Side-chain swaps in a minibinder against a Myxococcota DNA-binding protein

Target, a DNA-binding protein from Myxococcota (possibly one domain of it): MNGELFGARVRLLREGRGLTQARLARMAGVASDTISRVESARFSPSLDTMIKIADGLKLPLEALLGEKFDQADELAALIRGLPERDRQLAATLVGAMYGTAVSSQPQG

Starting binder, 94 residues: SNQELAEALGKVIPEETNDPEFQFKVLKIFVGYLAAEDKEAAIKYLSKNFTKEELKKAIKLFEKLAEASKKLGHPEMQKKLEETAEFAKKALAQ

Computed backbone of the complex, before any changes:
């Protein structure tokens, strides 16, 4: 995992949660410009800094360090950060969409 | 139950929205609404990352699912779907 990939994922998840860089920095307990530098890949964060950023996003660090990070991974990460009731609502809609896709996908 | 609601909602989803890529976008809009700490920042994210056509299609689907949720007696899902539709309309207006 290089700093470019970590920074891109941080940006996607931060923006998906409607957080400013400054707000995430406060939530993570890092310097005010740290998120900007990490997201632009101008700075290779230490392991401690990466742990703090992941904690600020309410995710375990390994959710940000996988070899791939596709649309399903991004969605799963956002859902993990939700309160329990909202996770249940999200899961219900996933079930509604998934059930429809399964029943209506005859094409190979 | 949640599974019964999911099955009932699945039945009202239009056939033309069975594109897996579109379905993930709909889910991202809904989850993004639920997850957003700053709704105004989240609206800007949506307007930059989704086309107007995608937003229009998603809005129609959220409204249809909200009406179904109302008829099935699920007011919490109805409310969140209505709020998500309004959230997406604000992004469309950007």
């Amino acid at each position: 995992m290089n700093g470019e990939l970590f920074g891109a994922r941080v940006r996607l998840l931060r923006e998906g949660r409607g957080l400013t860089q400054a707000r995430l920095a406060r939530m993570a307990g890092v310097a005010s410009d740290t998120i900007s530098r990490v997201e632009s890949a101008r700075f290779s964060p230490s392991l401690d800094t990466m742990i703090k950023i992941a904690d600020g996003l309410k995710l375990p660090l390994e959710a940000l360090l996988g070899e791939k990070f596709d649309q399903a991974d991004e969605l799963a990460a956002l859902i993990r950060g939700l309160p329990e009731r909202d996770r249940q609502l999200a899961a219900t809609l996933v079930g509604a969409m998934y059930g429809t896709a399964v029943s209506s996908q005859p094409q190979g | 139950s949640n599974q019964e609601l999911a099955e009932a909602l699945g039945k009202v989803i239009p056939e033309e929205t069975n594109d897996p890529e579109f379905q993930f976008k709909v889910l991202k809009i809904f989850v993004g609404y639920l997850a957003a700490e700053d709704k105004e920042a989240a609206i800007k994210y949506l307007s930059k990352n989704f086309t107007k056509e995608e937003l229009k299609k998603a809005i129609k689907l959220f409204e249809k699912l909200a009406e179904a949720s109302k008829k099935l007696g699920h007011p919490e899902m109805q409310k969140k779907l209505e709020e998500t539709a309004e959230f997406a309309k604000k992004a469309l207006a950007q």

The site has two parts. Binder helices 1, 2, 4 and 5 meet a largely hydrophobic helical surface of the target that includes Leu75, Leu78, Leu89, Leu93 and Met97, with Glu74, Arg85 and Asp86 at its edges. Helix 3 and the loop before it meet target Glu15 to Leu19. All structures and effects described here are computational predictions, and none has been confirmed by experiment. Each round alters the working design, the best one so far, and is compared with it.

Round 1 tests L27E, which is predicted to leave the stability of the complex about unchanged. The glutamate in helix 2 still reaches target Leu75, Val94 and Met97 but loses Leu93. These contacts do not explain why a charge is tolerated in such nonpolar surroundings. Leucine stays.

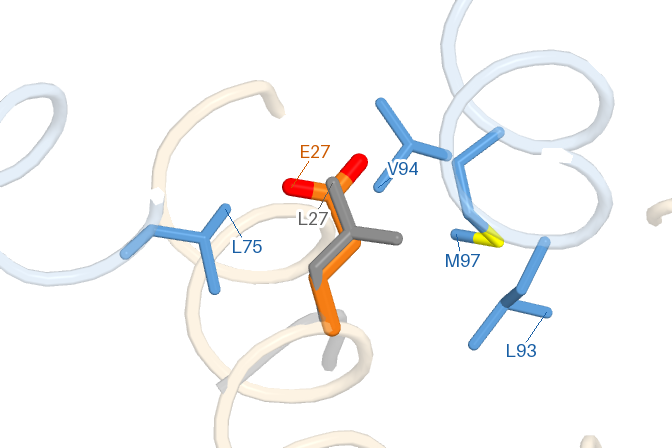
L27E beside target Leu75, Leu93, Val94 and Met97, with the old side chain gray, the new one orange and target residues blue. In every panel, a dashed line is a polar contact in that particular model; the discussion ignores those that don't recur across predictions.

In round 2, A6R+V31A+E37D+L46Y is predicted to stabilize the complex. Arg6 in helix 1 lies against target Gly95 and Ala96, and Tyr46 in helix 3 adds a hydrogen bond to the backbone of target Gly16. Ala31 only grazes the hydrophobic patch that valine covered. In the loop, Asp37 keeps the backbone hydrogen bond to target Arg17 but here lacks the salt bridge. Binder Lys80 also pairs with target Asp86. No single swap can be credited, and all four enter the working design.

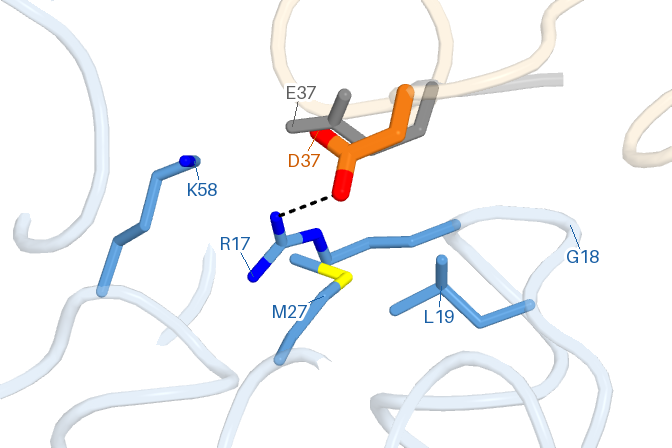
E37D with target Arg17, Gly18 and Leu19.

Round 3 brings Q23M+L34Y+Y45S, with predicted destabilization. Methionine at 23 touches more of the target but cannot make glutamine's hydrogen bond to the Met97 backbone. Tyr34 loses leucine's close fit against target Leu82 and Asp86, and the small Ser45 scarcely reaches target Glu15. Any of these losses may contribute, and the set is dropped.

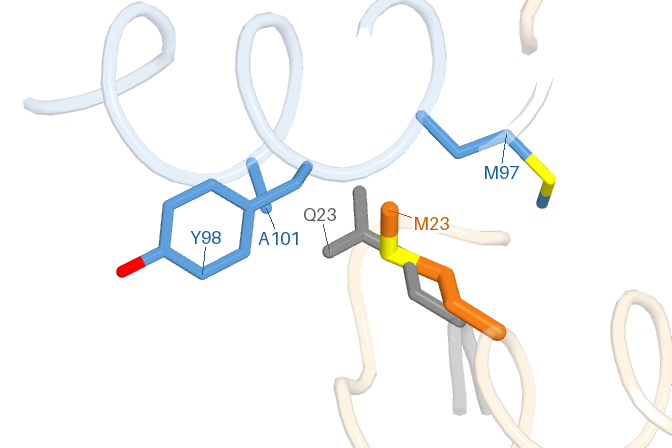
Q23M with target Met97, Tyr98 and Ala101.

L9M, in round 4, has no appreciable predicted effect on stability and is not kept. The longer side chain in helix 1 fits more closely against target Thr92, Leu93 and Ala96. Possibly offsetting this, binder Leu65 leaves target Leu93 and binder Lys80 loses its salt bridge.

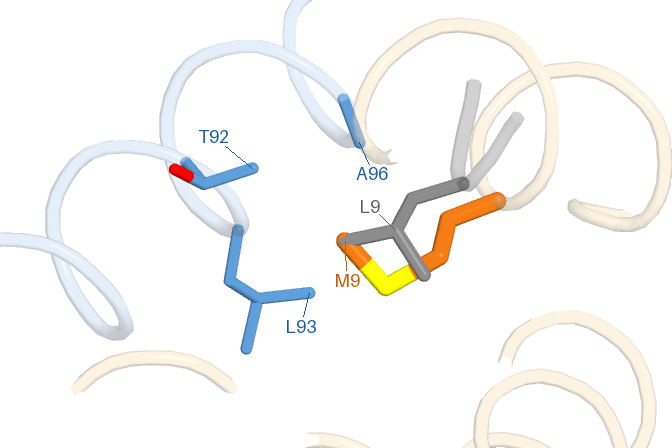
L9M with target Thr92, Leu93 and Ala96.

Round 5 makes the single swap Y45H, which is predicted to stabilize the complex. Histidine in helix 3 rests on target Glu15 and Gly16, as tyrosine did. Elsewhere, binder Lys28 gains a hydrogen bond to target Gln71 and contact with Leu75 and Leu78. The smaller ring may let helix 2 settle more closely while still covering its own patch. His45 joins the working design.

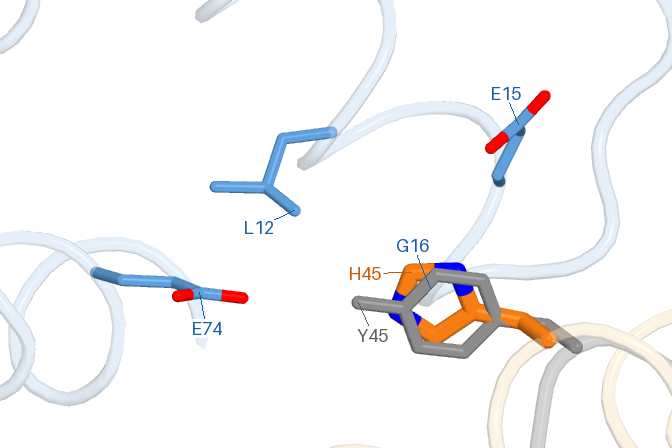
Y45H with target Leu12, Glu15, Gly16 and Glu74.

For N2R+R6K in round 6, the predicted effect is neutral. Arg2 extends to target Thr92, and Lys6 takes over arginine's contacts with target Gly95 and Ala96, suggesting that either long stem can serve there. Neither swap is retained.

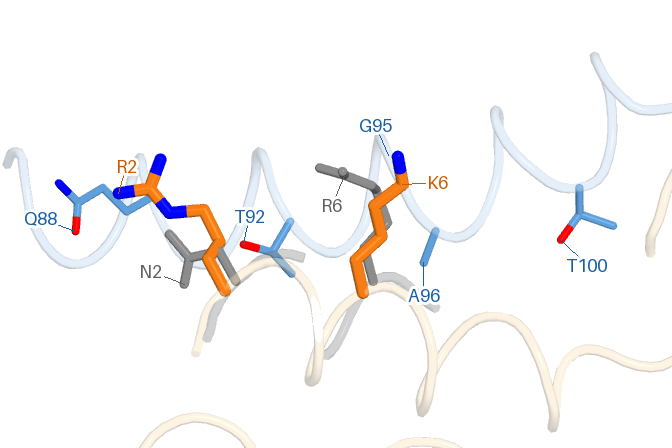
N2R+R6K with target Gln88, Thr92, Gly95, Ala96 and Thr100.

Round 7 tries E7M, and the complex is predicted to be about as stable as before. Neither side chain at this helix 1 position makes a lasting contact with the target, so glutamate remains.

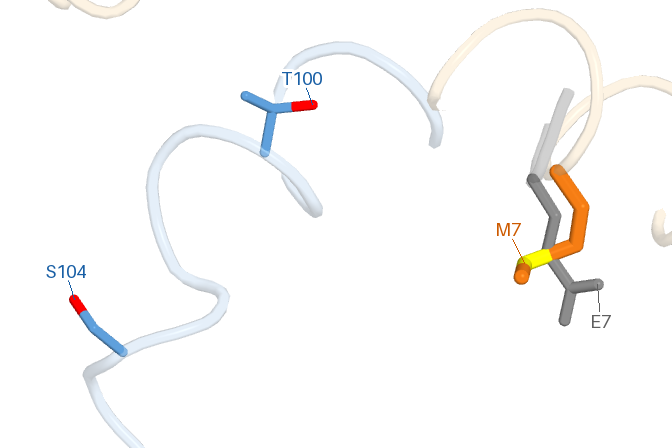
E7M with target Thr100 and Ser104.

In round 8, K28R+D38A is predicted neither to stabilize nor to destabilize the complex. Arg28 in helix 2 preserves lysine's hydrogen bond to target Gln71 and salt bridge to Glu74, as suits another long cation. Ala38 draws closer to target Gly18 and forms a backbone hydrogen bond with Arg17, without net benefit. The working design stands.

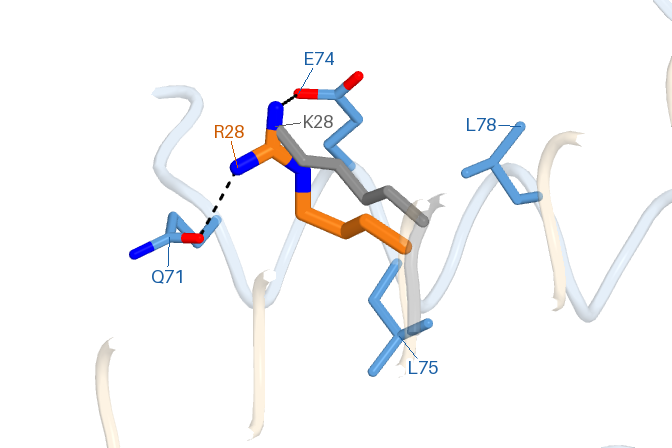
K28R with target Gln71, Glu74, Leu75 and Leu78.

H45T+E76V follows in round 9 and is predicted to destabilize the complex. Thr45 no longer covers target Gly16, and the Lys28 contacts that arrived with histidine disappear. In helix 5, Val76 cannot replace glutamate's salt bridge to target Arg85 and only brushes Leu89. Either loss could be responsible, and both swaps are discarded.

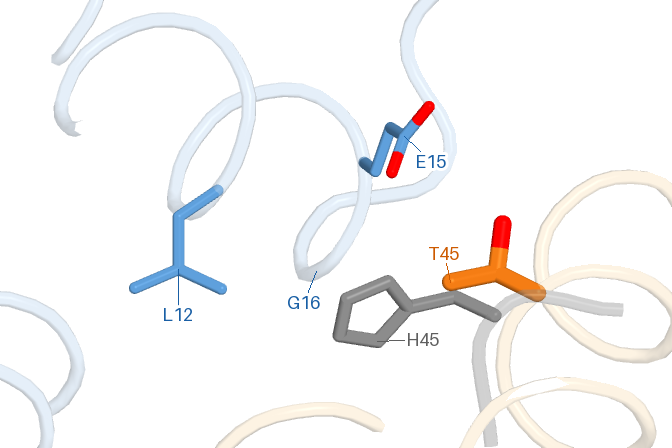
H45T with target Leu12, Glu15 and Gly16.

Round 10 combines R6A+A31V+Y46L, which the prediction finds destabilizing. These swaps restore three starting residues. Val31 regains target Ile79, but Ala6 exchanges target Ala96 for Thr92, and Leu46 loses tyrosine's hydrogen bond to target Gly16. The three residues from round 2 thus appear useful as a group, and they stay.

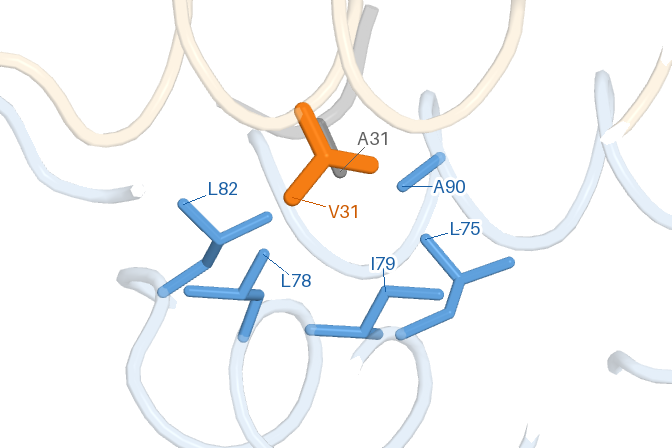
A31V with target Leu75, Leu78, Ile79, Leu82 and Ala90.

With E21M+L34R+Y46N in round 11, the complex is predicted to be strongly destabilized. Arg34 forms a salt bridge with target Asp86 but gives up leucine's packing against it and Leu82. Met21 loses glutamate's hydrogen bond to target Gln71, Asn46 makes no lasting contact, and binder Lys28 loses its bond to Gln71 too. The new charge pair apparently cannot cover these losses, and the set is rejected.

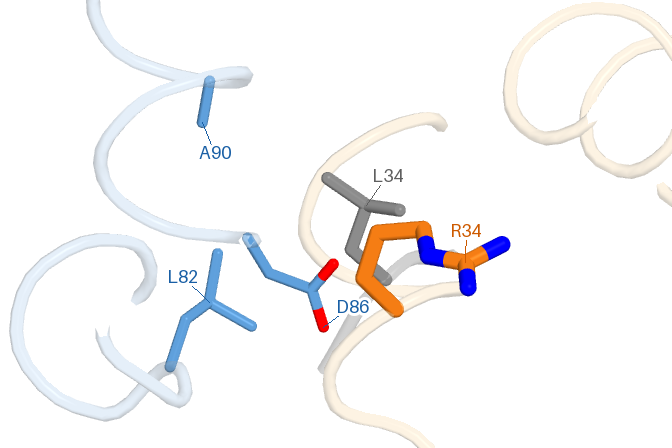
L34R with target Leu82, Asp86 and Ala90.

Round 12 introduces E7I+F24H+A41D+E76Q, and the predicted result is a less stable complex. Ile7 stays clear of the target. His24, smaller and more polar than phenylalanine, loses target Ala72 and Tyr98, while Asp41 sits less closely on target Gly18. Neutral Gln76 forfeits the salt bridge to target Arg85, as valine did. None is carried forward.

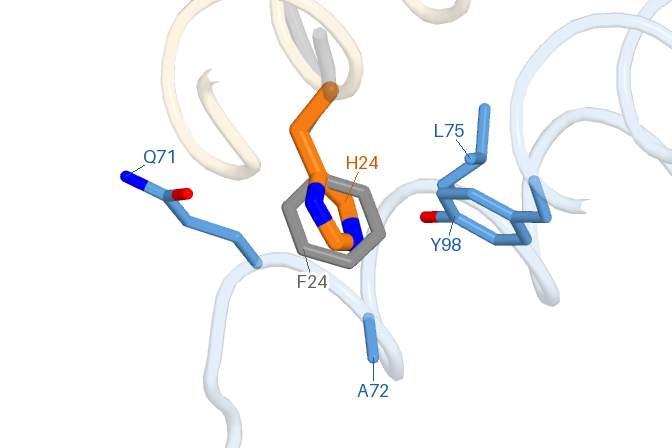
F24H with target Gln71, Ala72, Leu75 and Tyr98.

L27I+M77H, in round 13, is predicted to destabilize the complex and is set aside. Ile27 keeps most of leucine's contacts but loses target Tyr98, and neighboring helix 2 residues lose contacts with target Gln71 and Leu78. His77 in helix 5 adds target Thr92 to Leu89. Since glutamate was tolerated at 27, isoleucine's branching near the backbone may be the difficulty, although His77 could equally be the cause.

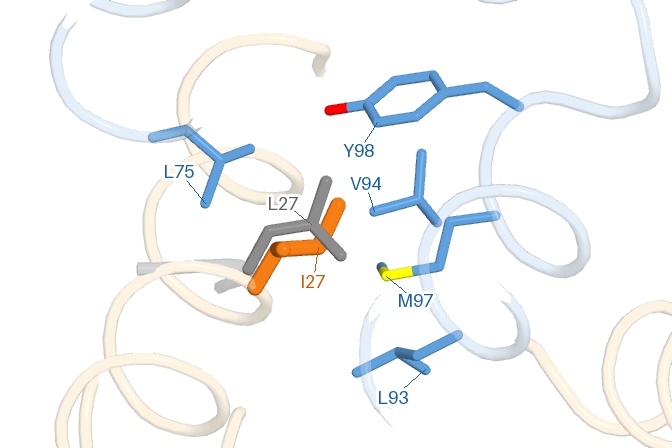
L27I with target Leu75, Leu93, Val94, Met97 and Tyr98.

Round 14 pairs G10K+F24M, for a predicted stabilization. Lys10 reaches target Ala96, which glycine hardly touched, and lysine generally favors a helix more than glycine does. The flexible Met24 keeps contact with target Gln71, Ala72 and Leu75 and makes a hydrogen bond involving the backbone with Tyr98. Binder Asp38 also gains a backbone hydrogen bond to target Arg17. Both swaps enter the working design, their separate shares unknown.

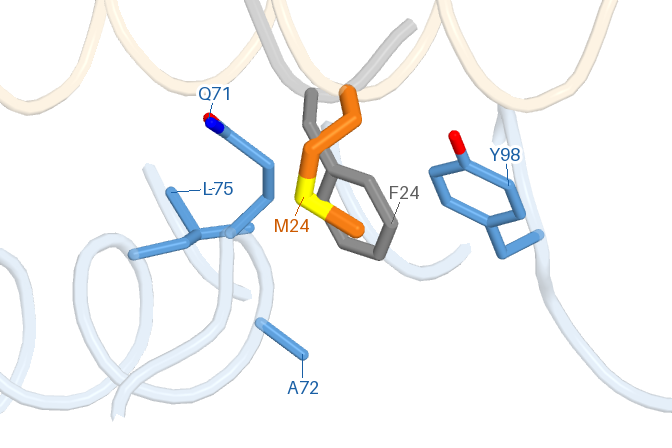
F24M with target Gln71, Ala72, Leu75 and Tyr98.

In round 15, R6K+K28M+L34Y is predicted to destabilize the complex. Lys6 again matches arginine's contacts. Met28 keeps nonpolar contact but loses both the hydrogen bond to target Gln71 and the salt bridge to Glu74, and Tyr34 again sits loosely by target Leu82 and Asp86. The swaps at 28 and 34 are the likelier causes, and none of the three is kept.

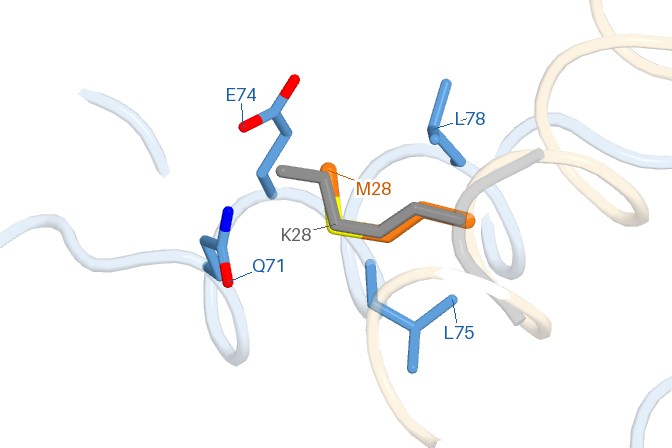
K28M with target Gln71, Glu74, Leu75 and Leu78.

Predicted stability is essentially unchanged by R6Q+L9M in round 16. Gln6 lies along target Thr92, Gly95 and Ala96, so a positive charge seems dispensable there. Met9 again adds target Thr92 and Leu93, while binder Leu65 again loses Leu93. The working design is left as it is.

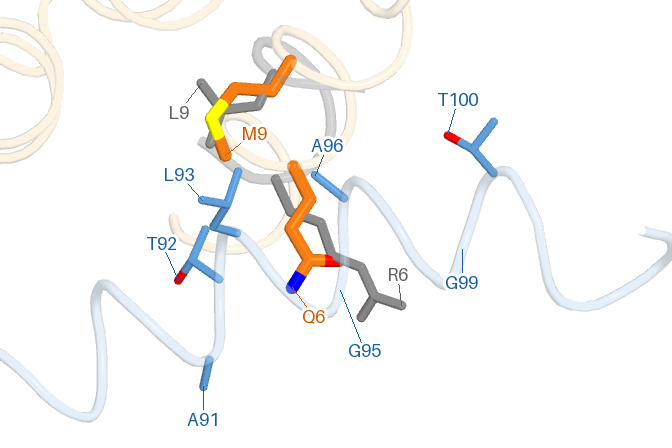
R6Q+L9M with target Thr92, Leu93, Gly95 and Ala96.

Round 17 applies I13V+Q23K+A42S, which is predicted to stabilize the complex. Lys23 in helix 2 keeps glutamine's packing on target Met97 and Tyr98 and donates a hydrogen bond to the Met97 backbone, a bond glutamine made only in some models. The shorter Val13 retains target Met97 but not Ala96, and binder Leu61 also meets Met97. Ser42 remains marginal, and binder Tyr46 loses its hold on target Gly16. A better fit around Met97 is a plausible explanation, and all three swaps are adopted.

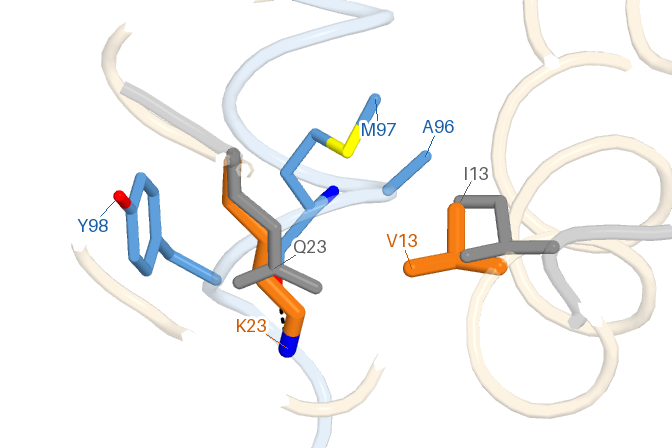
I13V+Q23K with target Ala96, Met97 and Tyr98.

Q3E+K10G+A41M, in round 18, is predicted to destabilize the complex and is not adopted. Position 3 stays away from the target, and Met41 reaches target Thr20 as well as Gly18. Gly10 loses the packing on target Ala96 and the hydrogen bonds that lysine now makes to the Gly99 and Thr100 backbone. This is a likely cause, though binder Asp38 also loses its bond to target Arg17. The return of binder Tyr46 to target Gly16 does not compensate.

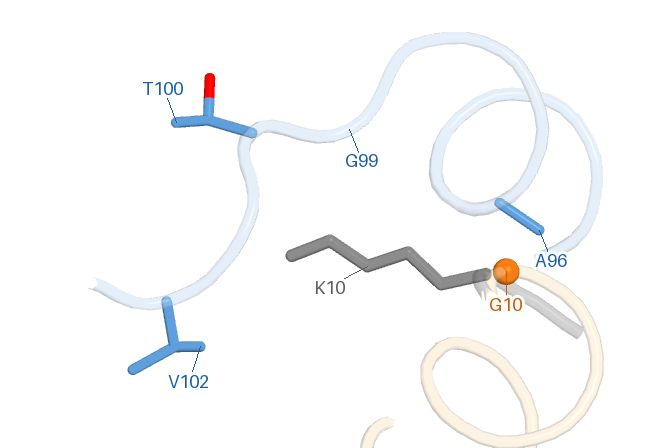
K10G with target Ala96, Gly99 and Thr100.

The best design is that of round 17, carrying A6R+G10K+I13V+Q23K+F24M+V31A+E37D+A42S+Y45H+L46Y. It is predicted to form a far more stable complex than the starting binder, with a confidently modelled interface.

Final binder: SNQELREALKKVVPEETNDPEFKMKVLKIFAGYLAADDKEASIKHYSKNFTKEELKKAIKLFEKLAEASKKLGHPEMQKKLEETAEFAKKALAQ

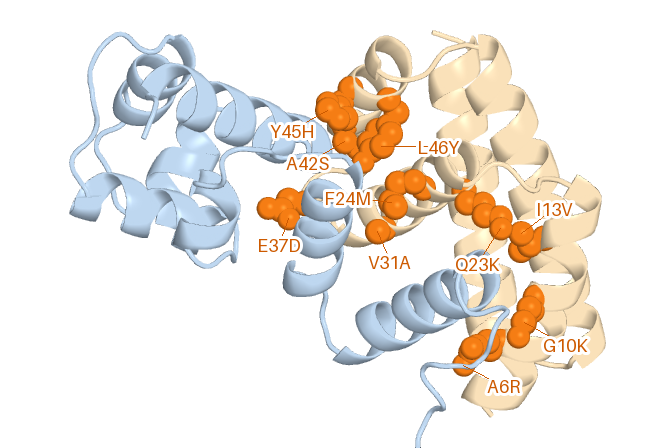
The final complex, with the target pale blue, the binder pale orange and side chains that differ from the start as orange spheres.

For this target, the predictions favor a nonpolar center, with binder Val13, Met24, Val26, Leu27, Phe30, Ala31 and Leu34 covering the surface from target Leu75 to Tyr98. Around it they favor lysines at binder 10 and 23 to bond with the target backbone from Met97 to Thr100, a cation at 28 for target Glu74, and glutamate at 76 for target Arg85. Position 6 accepts several long polar side chains. In the other part of the site, the backbone of binder 37 and 38 pairs with target Arg17, alanine suits 41, and histidine at 45 is the only gain traced to a single swap.

The predictions disfavor tyrosine or arginine at binder 34, uncharged residues at 28 or 76, serine or threonine at 45, bulkier residues at 41 and glycine at 10, although each was tested only alongside other swaps. Extra contact from binder positions 2 and 9 brings no predicted gain.